# Residue replacements in a minibinder against a Flexivirga ribonuclease

The target is a ribonuclease from Flexivirga.

Target sequence: MKTLLPRLGYTIAAASLVAGVGIAGAEAPARAAGTLPSCALSSLPPEATTTANLIKQGGPFPYPNNDGVVFQNREGILPQQAASYYHEYTVKTPNSTTRGARRIVTGGTPLTSPPNWYYTGDHYASFCKITGV

Starting binder sequence: NDAEFDREMYRLVARAKELVAAVKSGRATEETPAQIQEVHAAILRLYQRVEAFIRRHRLSGDPAIRAQLEAAFVRADTLHVALNGLVDAYQALQ

In silico complex, binder last:
């Protein structure tokens, strides 16, 4: 089966499928791209280190239907990249019955040693670039 | 309101699951790609509304708003999974 690109455009755009999905569906502040604050892994909740180690191992992940899936970067907060560049993973929130709001997003390949790592504690509303991974 | 949002969300997510299942089982029709595009667009609009709510209120200390944010996180996760499933199904048909 041939790919859906670019008619879906999901890899870049958060907009509708009306003629192919453009990135500009919900316009994120452009200035957030490329100027994200840094955050040391050691300064994050300890569950972030647990998730980072699982990513390096290639799993298994505690939320197999959610962990490792493509993160679409629909709001454009992270730098613009090609389709399937970003993948997301749950960072557990202690004593929560839900997946909570904490995630690691990786950018690039290989998936077990990606060049870029990002953390969000507020369900993708803001990110910091992780250092010390 | 929340009840109307949830009814529409569950309706759209159920429809997305039907389309994905049809593709996986070889029961897609020539109308299936267009149906995927329509449902994807509708789910994306709901997703964008939830994400806008999260961004607007992420720093609130109001306990009622914090409770609404927890529900919003769950809604956004549900919609995100459905969106990815539709993209994968559409790509499989092309």
């Amino acid at each position: 089966m041939k790919t859906l690109l670019p008619r879906l455009g999901y890899t870049i755009a958060a907009a509708s499928l009306v003629a192919g999905v453009g990135i500009a569906g919900a316009e994120a502040p452009a200035r957030a791209a490329g100027t994200l604050p840094s955050c040391a892994l050691s300064s994050l909740p300890p569950e972030a280190t647990t998730t980072a180690n699982l990513i390096k191992q290639g799993g298994p992940f505690p939320y197999p239907n959610n962990d490792g899936v493509v993160f679409q970067n629909r709001e454009g907060i992270l730098p613009q990249q090609a389709a399937s560049y970003y993948h997301e993973y749950t960072v557990k929130t202690p004593n929560s019955t839900t997946r909570g709001a904490r995630r690691i997003v990786t950018g690039g390949t290989p998936l077990t040693s990606p060049p870029n790592w990002y953390y969000t504690g507020d369900h993708y509303a803001s990110f910091c670039k992780i250092t010390g991974v | 309101n929340d009840a109307e949002f949830d009814r529409e969300m569950y309706r759209l997510v159920a429809r997305a699951k039907e389309l994905v299942a049809a593709v996986k089982s070889g029961r897609a029709t020539e109308e299936t790609p267009a149906q995927i595009q329509e449902v994807h667009a509708a789910i994306l609009r709901l997703y964008q509304r939830v994400e806008a709510f999260i961004r607007r209120h992420r720093l609130s200390g109001d306990p009622a708003i914090r409770a609404q944010l927890e529900a919003a996180f769950v809604r956004a996760d549900t919609l995100h999974v459905a969106l990815n499933g539709l993209v994968d199904a559409y790509q499989a048909l092309q």

All structures and outcomes described here are computational predictions, and none has been tested by experiment.

## 1. F73S+L83Q

In the starting binder, the first parent, both residues lie on helix 3. F73 rests against target A101 and H123 and makes a backbone hydrogen bond to H123, while L83 lies against target R74. The prediction suggests that F73S+L83Q leaves affinity for the target much lower. The variant cannot be placed reliably on the target. Lost hydrophobic packing is a plausible cause, though the two effects cannot be separated.

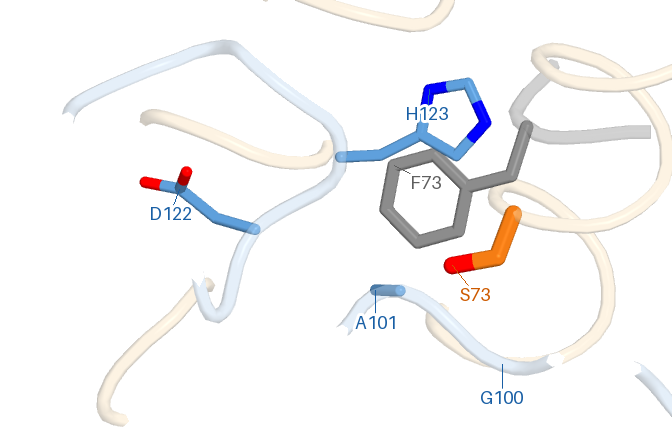
F73S, with the old side chain in gray, the new one in orange, and target G100, A101, D122 and H123 in blue. Each close-up shows one of several predicted models, with close polar atoms joined by dashes; a bond that most other predictions lack is treated as absent in the text.

## 2. D77F+A92H

On binder helix 3, D77 forms salt bridges with target R99 and R103 and a hydrogen bond to H123, whereas A92 has no stable contact. With D77F+A92H in place, the binder is predicted to fall far short of the parent. No dependable binding mode emerges. Phenylalanine cannot pair with the arginines as a carboxylate does, so D77F is the likelier cause, although it is not tested alone.

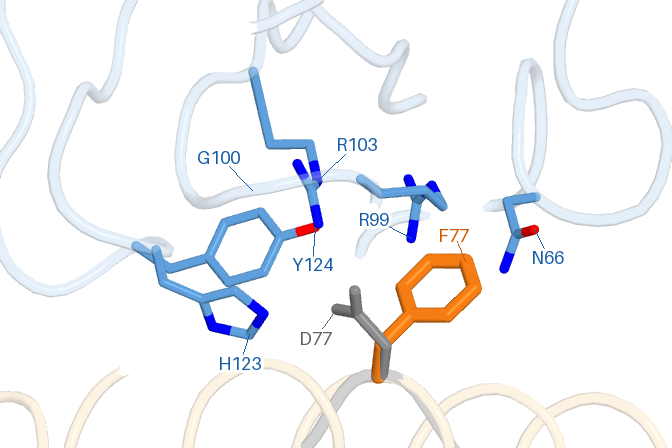
D77F overlaid on the parent's pose, with target R99, R103, H123 and Y124.

## 3. E70A+L83G

Binder E70, on helix 3, grazes target T98, and binder L83 contacts target R74. The E70A+L83G variant loses predicted affinity. Its position on the target is uncertain. Glycine removes the side chain that meets R74 and tends to destabilize helices, and either effect could contribute alongside E70A.

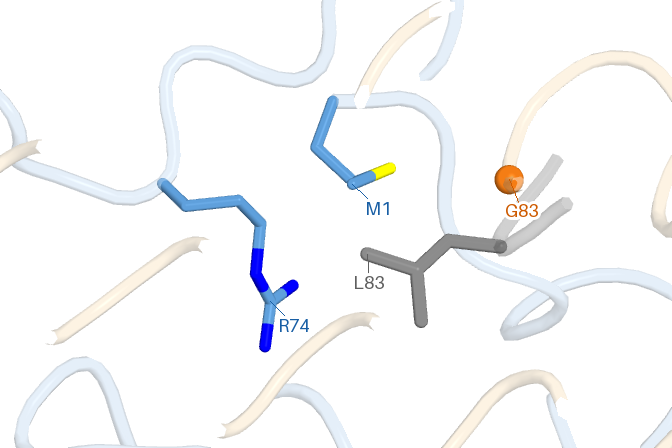
L83G with target M1 and R74.

## 4. A92L

A92, near the end of binder helix 3, makes no lasting contact with the target. The computed effect of A92L on binding, judged against the parent, is neutral. The leucine also finds no partner, which probably explains the result. The pose shifts, with binder N84 trading hydrogen bonds to target V70 and Q72 for one to R74, and binder Y47 leaving R74. The replacement is not kept.

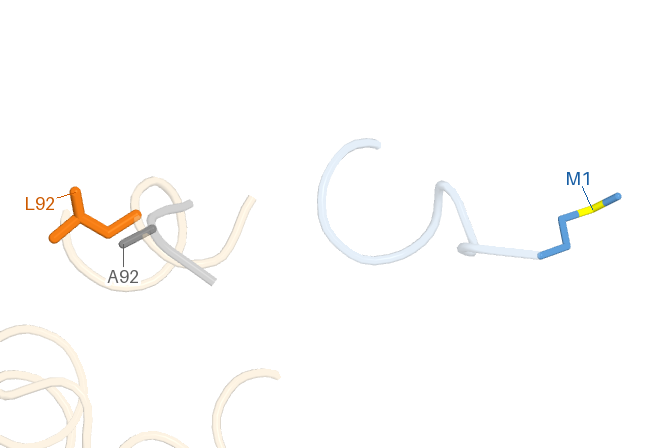
A92L with target M1.

## 5. E70L+A76I

On binder helix 3, E70 lightly touches target T98, and A76 just reaches target H123. On this prediction, E70L+A76I would make binding much weaker. There is no reliable complex to inspect. A bulky, branched isoleucine may not fit so close to H123, but the loss of the glutamate could also matter.

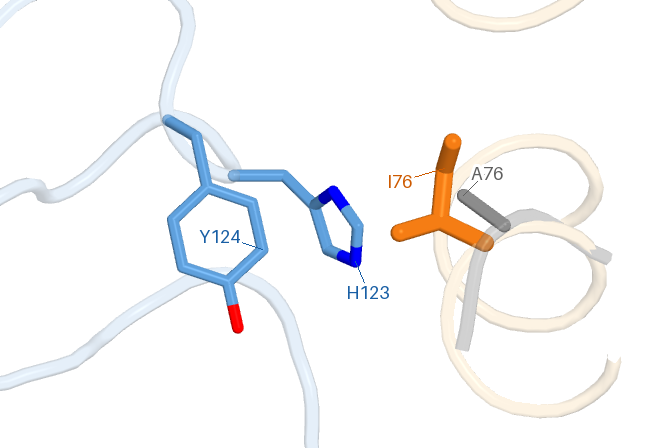
A76I overlaid on the parent's pose, with target H123 and Y124.

## 6. Q91M

Binder Q91, late in helix 3, has no consistent partner on the target. It would seem that Q91M leaves predicted affinity where it was. Methionine likewise stays out of the interface, and the parent is retained. In the shifted pose, binder Q37 leaves target L17 and binder E51 loses its hydrogen bond to target H123, suggesting that neither contact is essential.

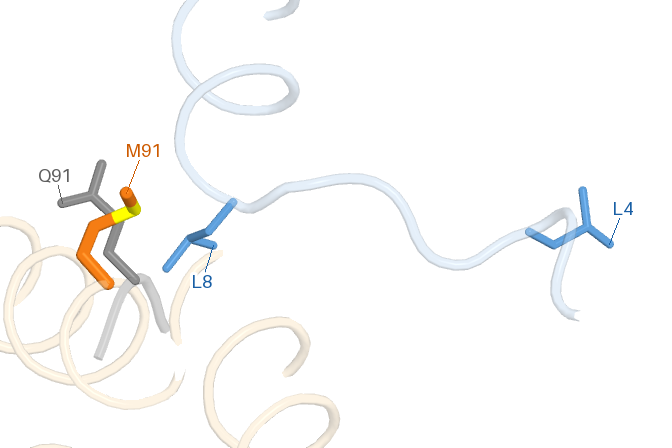
Q91M with target L4 and L8.

## 7. L44F

L44, on binder helix 2, makes marginal contact with target R74. With L44F in place, the binder is expected to underperform the parent. The variant has no well-defined pose, so contacts cannot explain the loss. The larger ring may crowd R74 or disturb the binder's own helix packing.

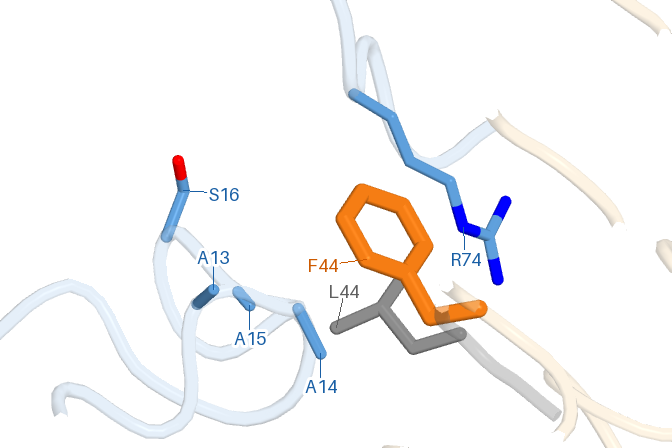
L44F with target A13, A14, A15, S16 and R74.

## 8. R55L

Binder R55, on helix 2, forms a salt bridge with target E75 and lies against target A125. The R55L variant keeps its predicted affinity but is not carried forward. Leucine only brushes target R31 and A125, and a shift in pose separates binder Q37 from target L17 and breaks the hydrogen bond from binder N84 to target Q72. The R55 salt bridge apparently contributes little net stability, as is common for ion pairs exposed to water.

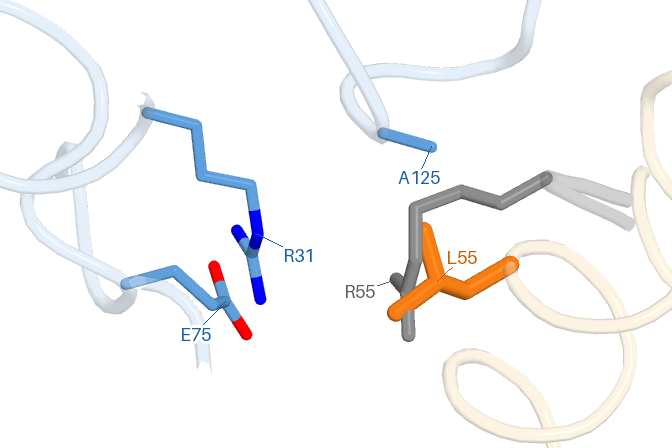
R55L with target R31, E75 and A125.

## 9. F73Q+L83I

In the parent, binder F73 sits against target A101 and H123, and binder L83 against target R74. The modelled effect of F73Q+L83I on binding is a large reduction. No trustworthy pose is found. Position 83 stays hydrophobic here, so suspicion falls on the loss of the aromatic ring, shared with variant 1, although isoleucine's different shape may also carry a cost.

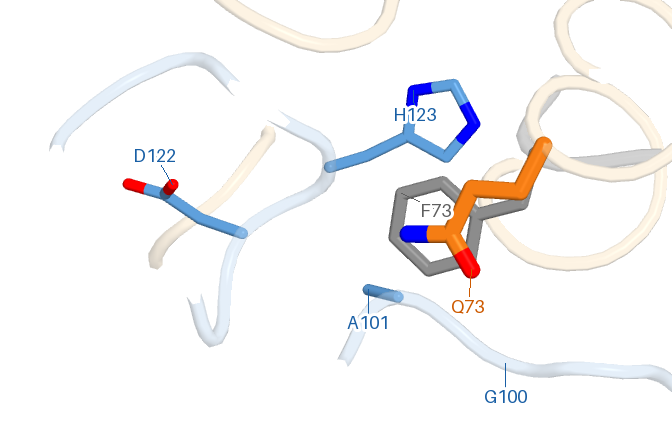
F73Q with target G100, A101, D122 and H123.

## 10. R58Q

R58, in the binder loop after helix 2, lies against target D122 and forms a salt bridge with it. On this prediction, R58Q would make binding far weaker. This replacement alone is enough to leave the complex poorly defined. Glutamine is shorter and uncharged, which suggests that arginine's charge, reach or both are needed at D122.

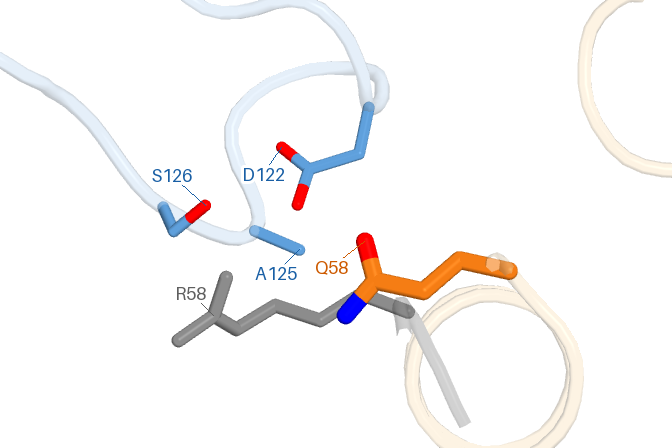
R58Q with target D122, A125 and S126.

## 11. Q91R

Binder Q91 on helix 3 has no regular contact with the target. It would seem that Q91R leaves computed affinity unchanged. The pose moves and the arginine skims target A83 and S84, probably too lightly to matter. The starting binder remains the parent.

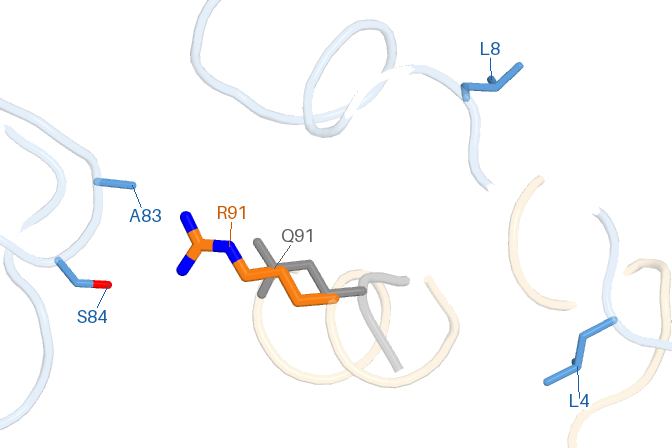
Q91R with target L4, L8, A83 and S84.

## 12. V87D

V87, on binder helix 3, does not engage the target consistently. With V87D in place, the binder is predicted to outperform the parent, and this variant becomes the new parent. The aspartate lightly touches target L8 and Q72. As the pose shifts, binder H80 gains a hydrogen bond to the backbone of target V70, and binder Q37 leaves target L17. A negative charge near target R74 may be favorable, although no salt bridge is seen in this complex.

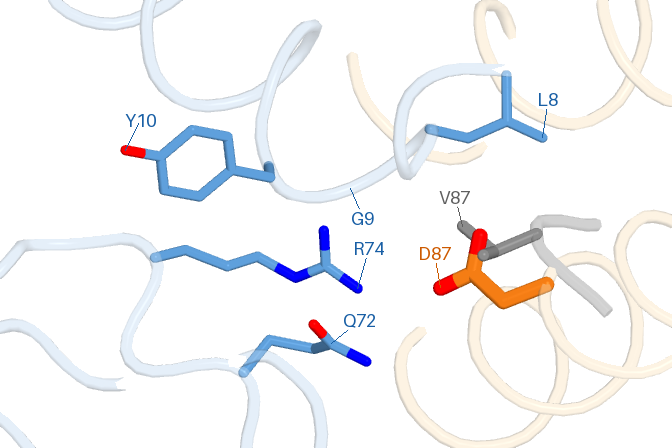
V87D with target L8, Y10, Q72 and R74.

## 13. E51Q+Q91A

Binder E51, on helix 2, hydrogen-bonds to target H123, and binder Q91 now grazes target R7. The E51Q+Q91A variant gains a great deal of predicted affinity and becomes the parent, with V87D retained. Q51 hydrogen-bonds to target E75 and to both the side chain and backbone of H123, while A91 has no stable contact.

In the altered pose, binder Y47 packs against and hydrogen-bonds to target E75, and binder R58 adds a hydrogen bond to target S126. Binder I54 and V74 lose their packing against target H123 and T98, respectively, and binder H80 loses its bond to target V70. A likely explanation is that the neutral amide removes repulsion from E75 and offers it a hydrogen-bond donor instead. The neutral outcomes of other replacements at position 91 also point to E51Q, but no variant isolates it.

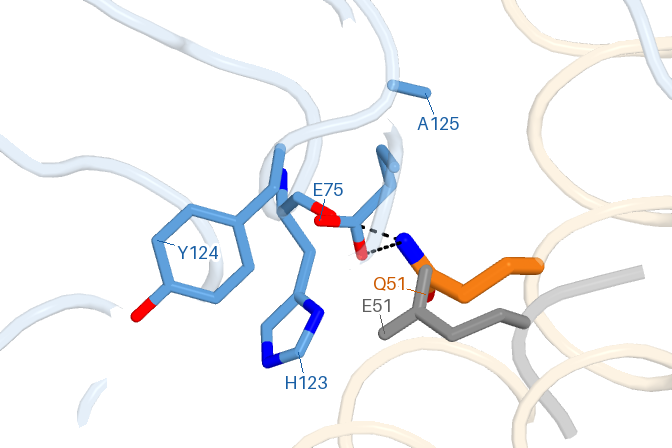
E51Q with target E75, H123, Y124 and A125.

## 14. V74Q+D88N

On binder helix 3, V74 now only just reaches target T98, and D88 has no lasting partner. The predicted effect of V74Q+D88N on binding, judged against the parent, is neutral, and neither replacement is kept. Q74 packs against T98 while N88 stays free. Binder Y47 moves from target R74 to H123, and binder Q51 loses its hydrogen bond to target E75, so gains and losses may cancel.

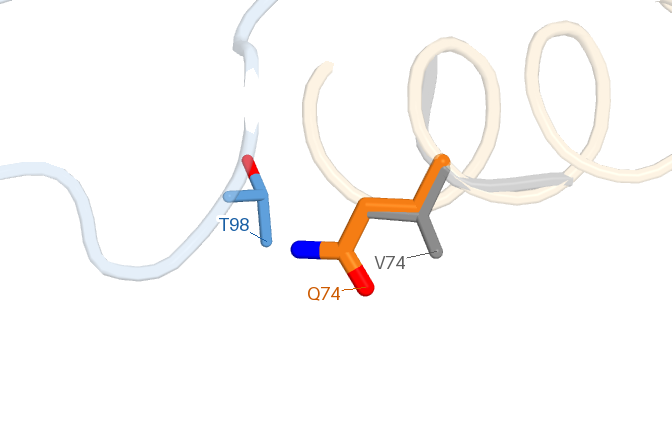
V74Q with target T98, the parent overlaid on the variant's pose.

## 15. H40Q

Binder H40, on helix 2, touches target L17 in the starting complex but has no stable contact in the current parent. On this prediction, H40Q would make binding no different. Glutamine finds no partner either, suggesting that the early L17 contact is incidental. The parent is unchanged.

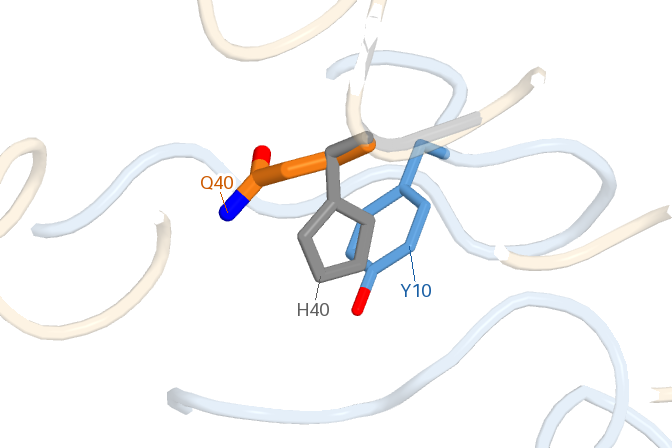
H40Q with target Y10, the parent overlaid on the variant's pose.

## 16. Q94T

Q94, the binder's C-terminal residue, makes no persistent contact with the target. It would seem that Q94T leaves modelled affinity about where it was, and it is not adopted. Although the pose shifts, threonine also remains unengaged, as expected for a chain end outside the interface.

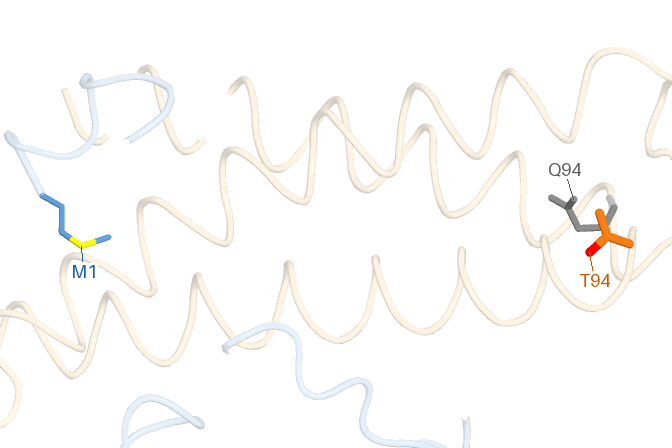
Q94T with target M1.

## 17. R58K+A76R

Binder R58 forms a salt bridge with target D122 and both packs against and hydrogen-bonds to S126. Binder A76 now rests on target H123. With R58K+A76R in place, the binder is predicted to underperform the parent by a wide margin. K58 only packs against target A125, while R76 forms a salt bridge with target E88 and lies against H123 and Y124.

The pose rearranges, with binder Q51 and D77 each losing hydrogen bonding to target H123, while binder E70, F73 and H80 gain bonds to target T98, H123 and V70, respectively. Together with R58Q, this suggests that position 58 needs arginine's guanidinium group and that charge alone is insufficient. The bulk of R76 could equally be responsible, by displacing its neighbors around H123.

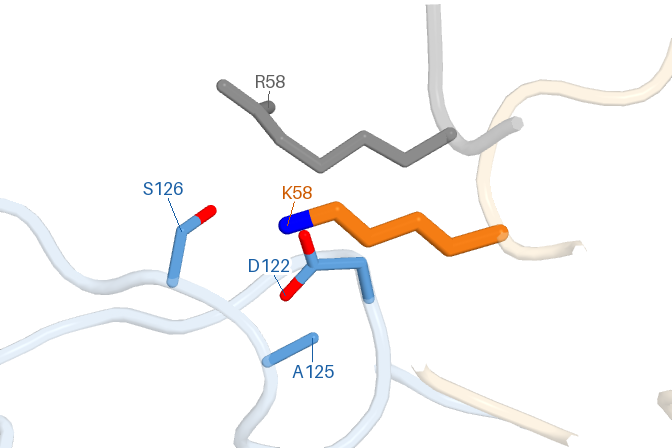
R58K with target D122, A125 and S126.

## 18. L83D+N84V

These adjacent residues of binder helix 3 both meet target R74, L83 through packing and N84 through a hydrogen bond. The L83D+N84V variant suffers a large loss of predicted affinity. D83 forms a salt bridge with R74, and V84 sits against target V69, V70 and Q72. The pose shifts and binder L44, I54 and E70 gain contacts, but binder Y47 loses its hold on target R74 and E75. The new ion pair apparently cannot make up for the packing and hydrogen bonds lost around R74, though neither replacement can be blamed alone.

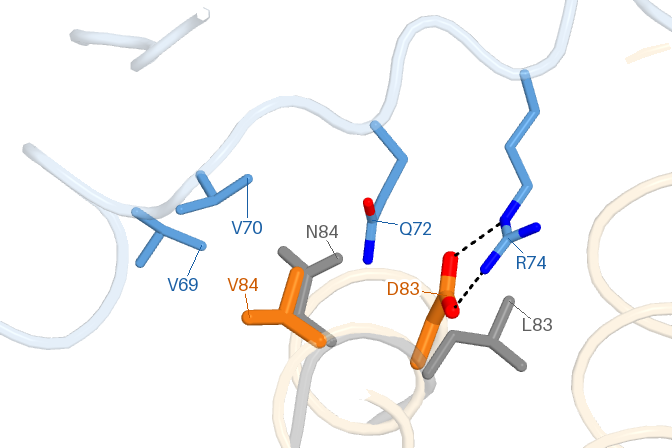
L83D+N84V with target V69, V70, Q72 and R74, the parent overlaid on the variant's pose.

## 19. L83K+Y90V

Binder L83 lies against target R74, while Y90, further along helix 3, has no consistent contact. The computed effect of L83K+Y90V on binding is a reduction, and the parent stands. K83 puts a positive charge close to R74, V90 remains unengaged, and binder Y47 again loses target R74 and E75 as the pose moves. Repulsion may contribute, but variants with either charge at position 83 fare worse, so loss of leucine's packing is the more general explanation.

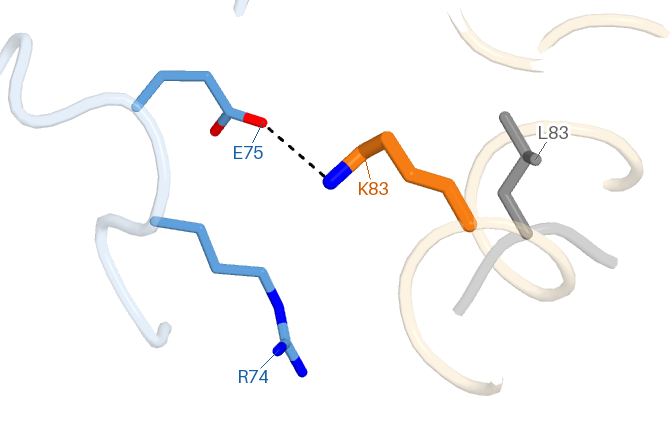
L83K with target R74 and E75.

## Final design and interface requirements

The best design is variant 13, which carries E51Q+V87D+Q91A. It has a confidently modelled interface and is predicted to bind far better than the starting binder.

Final binder sequence: NDAEFDREMYRLVARAKELVAAVKSGRATEETPAQIQEVHAAILRLYQRVQAFIRRHRLSGDPAIRAQLEAAFVRADTLHVALNGLDDAYAALQ

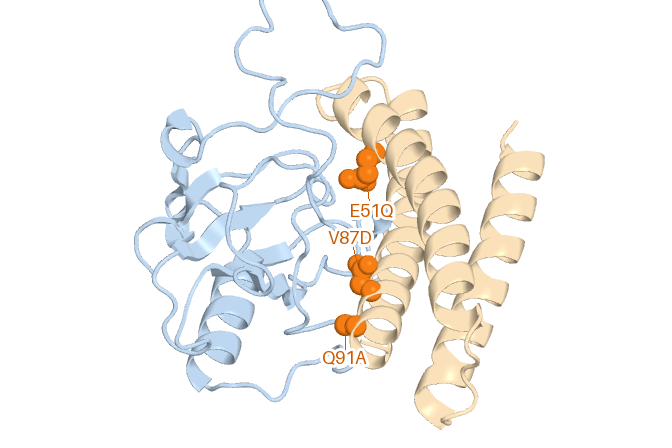
The whole final complex, with the target in pale blue, the binder in pale orange and the side chains that differ from the start as orange spheres.

The predictions favor a binder that surrounds target H123 and engages target R74 and E75. Near H123, they favor an aromatic ring at binder position 73, a small residue at 76, and an aspartate at 77 to pair with target R99 and R103, although these preferences are inferred from paired replacements. Arginine at binder position 58, facing target D122 and S126, has support from a single replacement. Binder H80, which is never varied, packs among target F71, E88, H123 and Y124 and hydrogen-bonds to R74, E88 and Y124.

Around target R74, the favored binder provides leucine at 83 for packing, asparagine at 84 for a hydrogen bond and aspartate at 87, which forms a salt bridge in the final complex. Toward target E75, it presents a neutral amide at 51 together with the tyrosine at 47.

Binder positions 40, 55, 74, 88, 91, 92 and 94 appear tolerant of the replacements tried. The predictions argue against removing binder R58, F73 or D77, adding bulk at 44 or 76, or replacing L83, even where a variant gains a new salt bridge in exchange.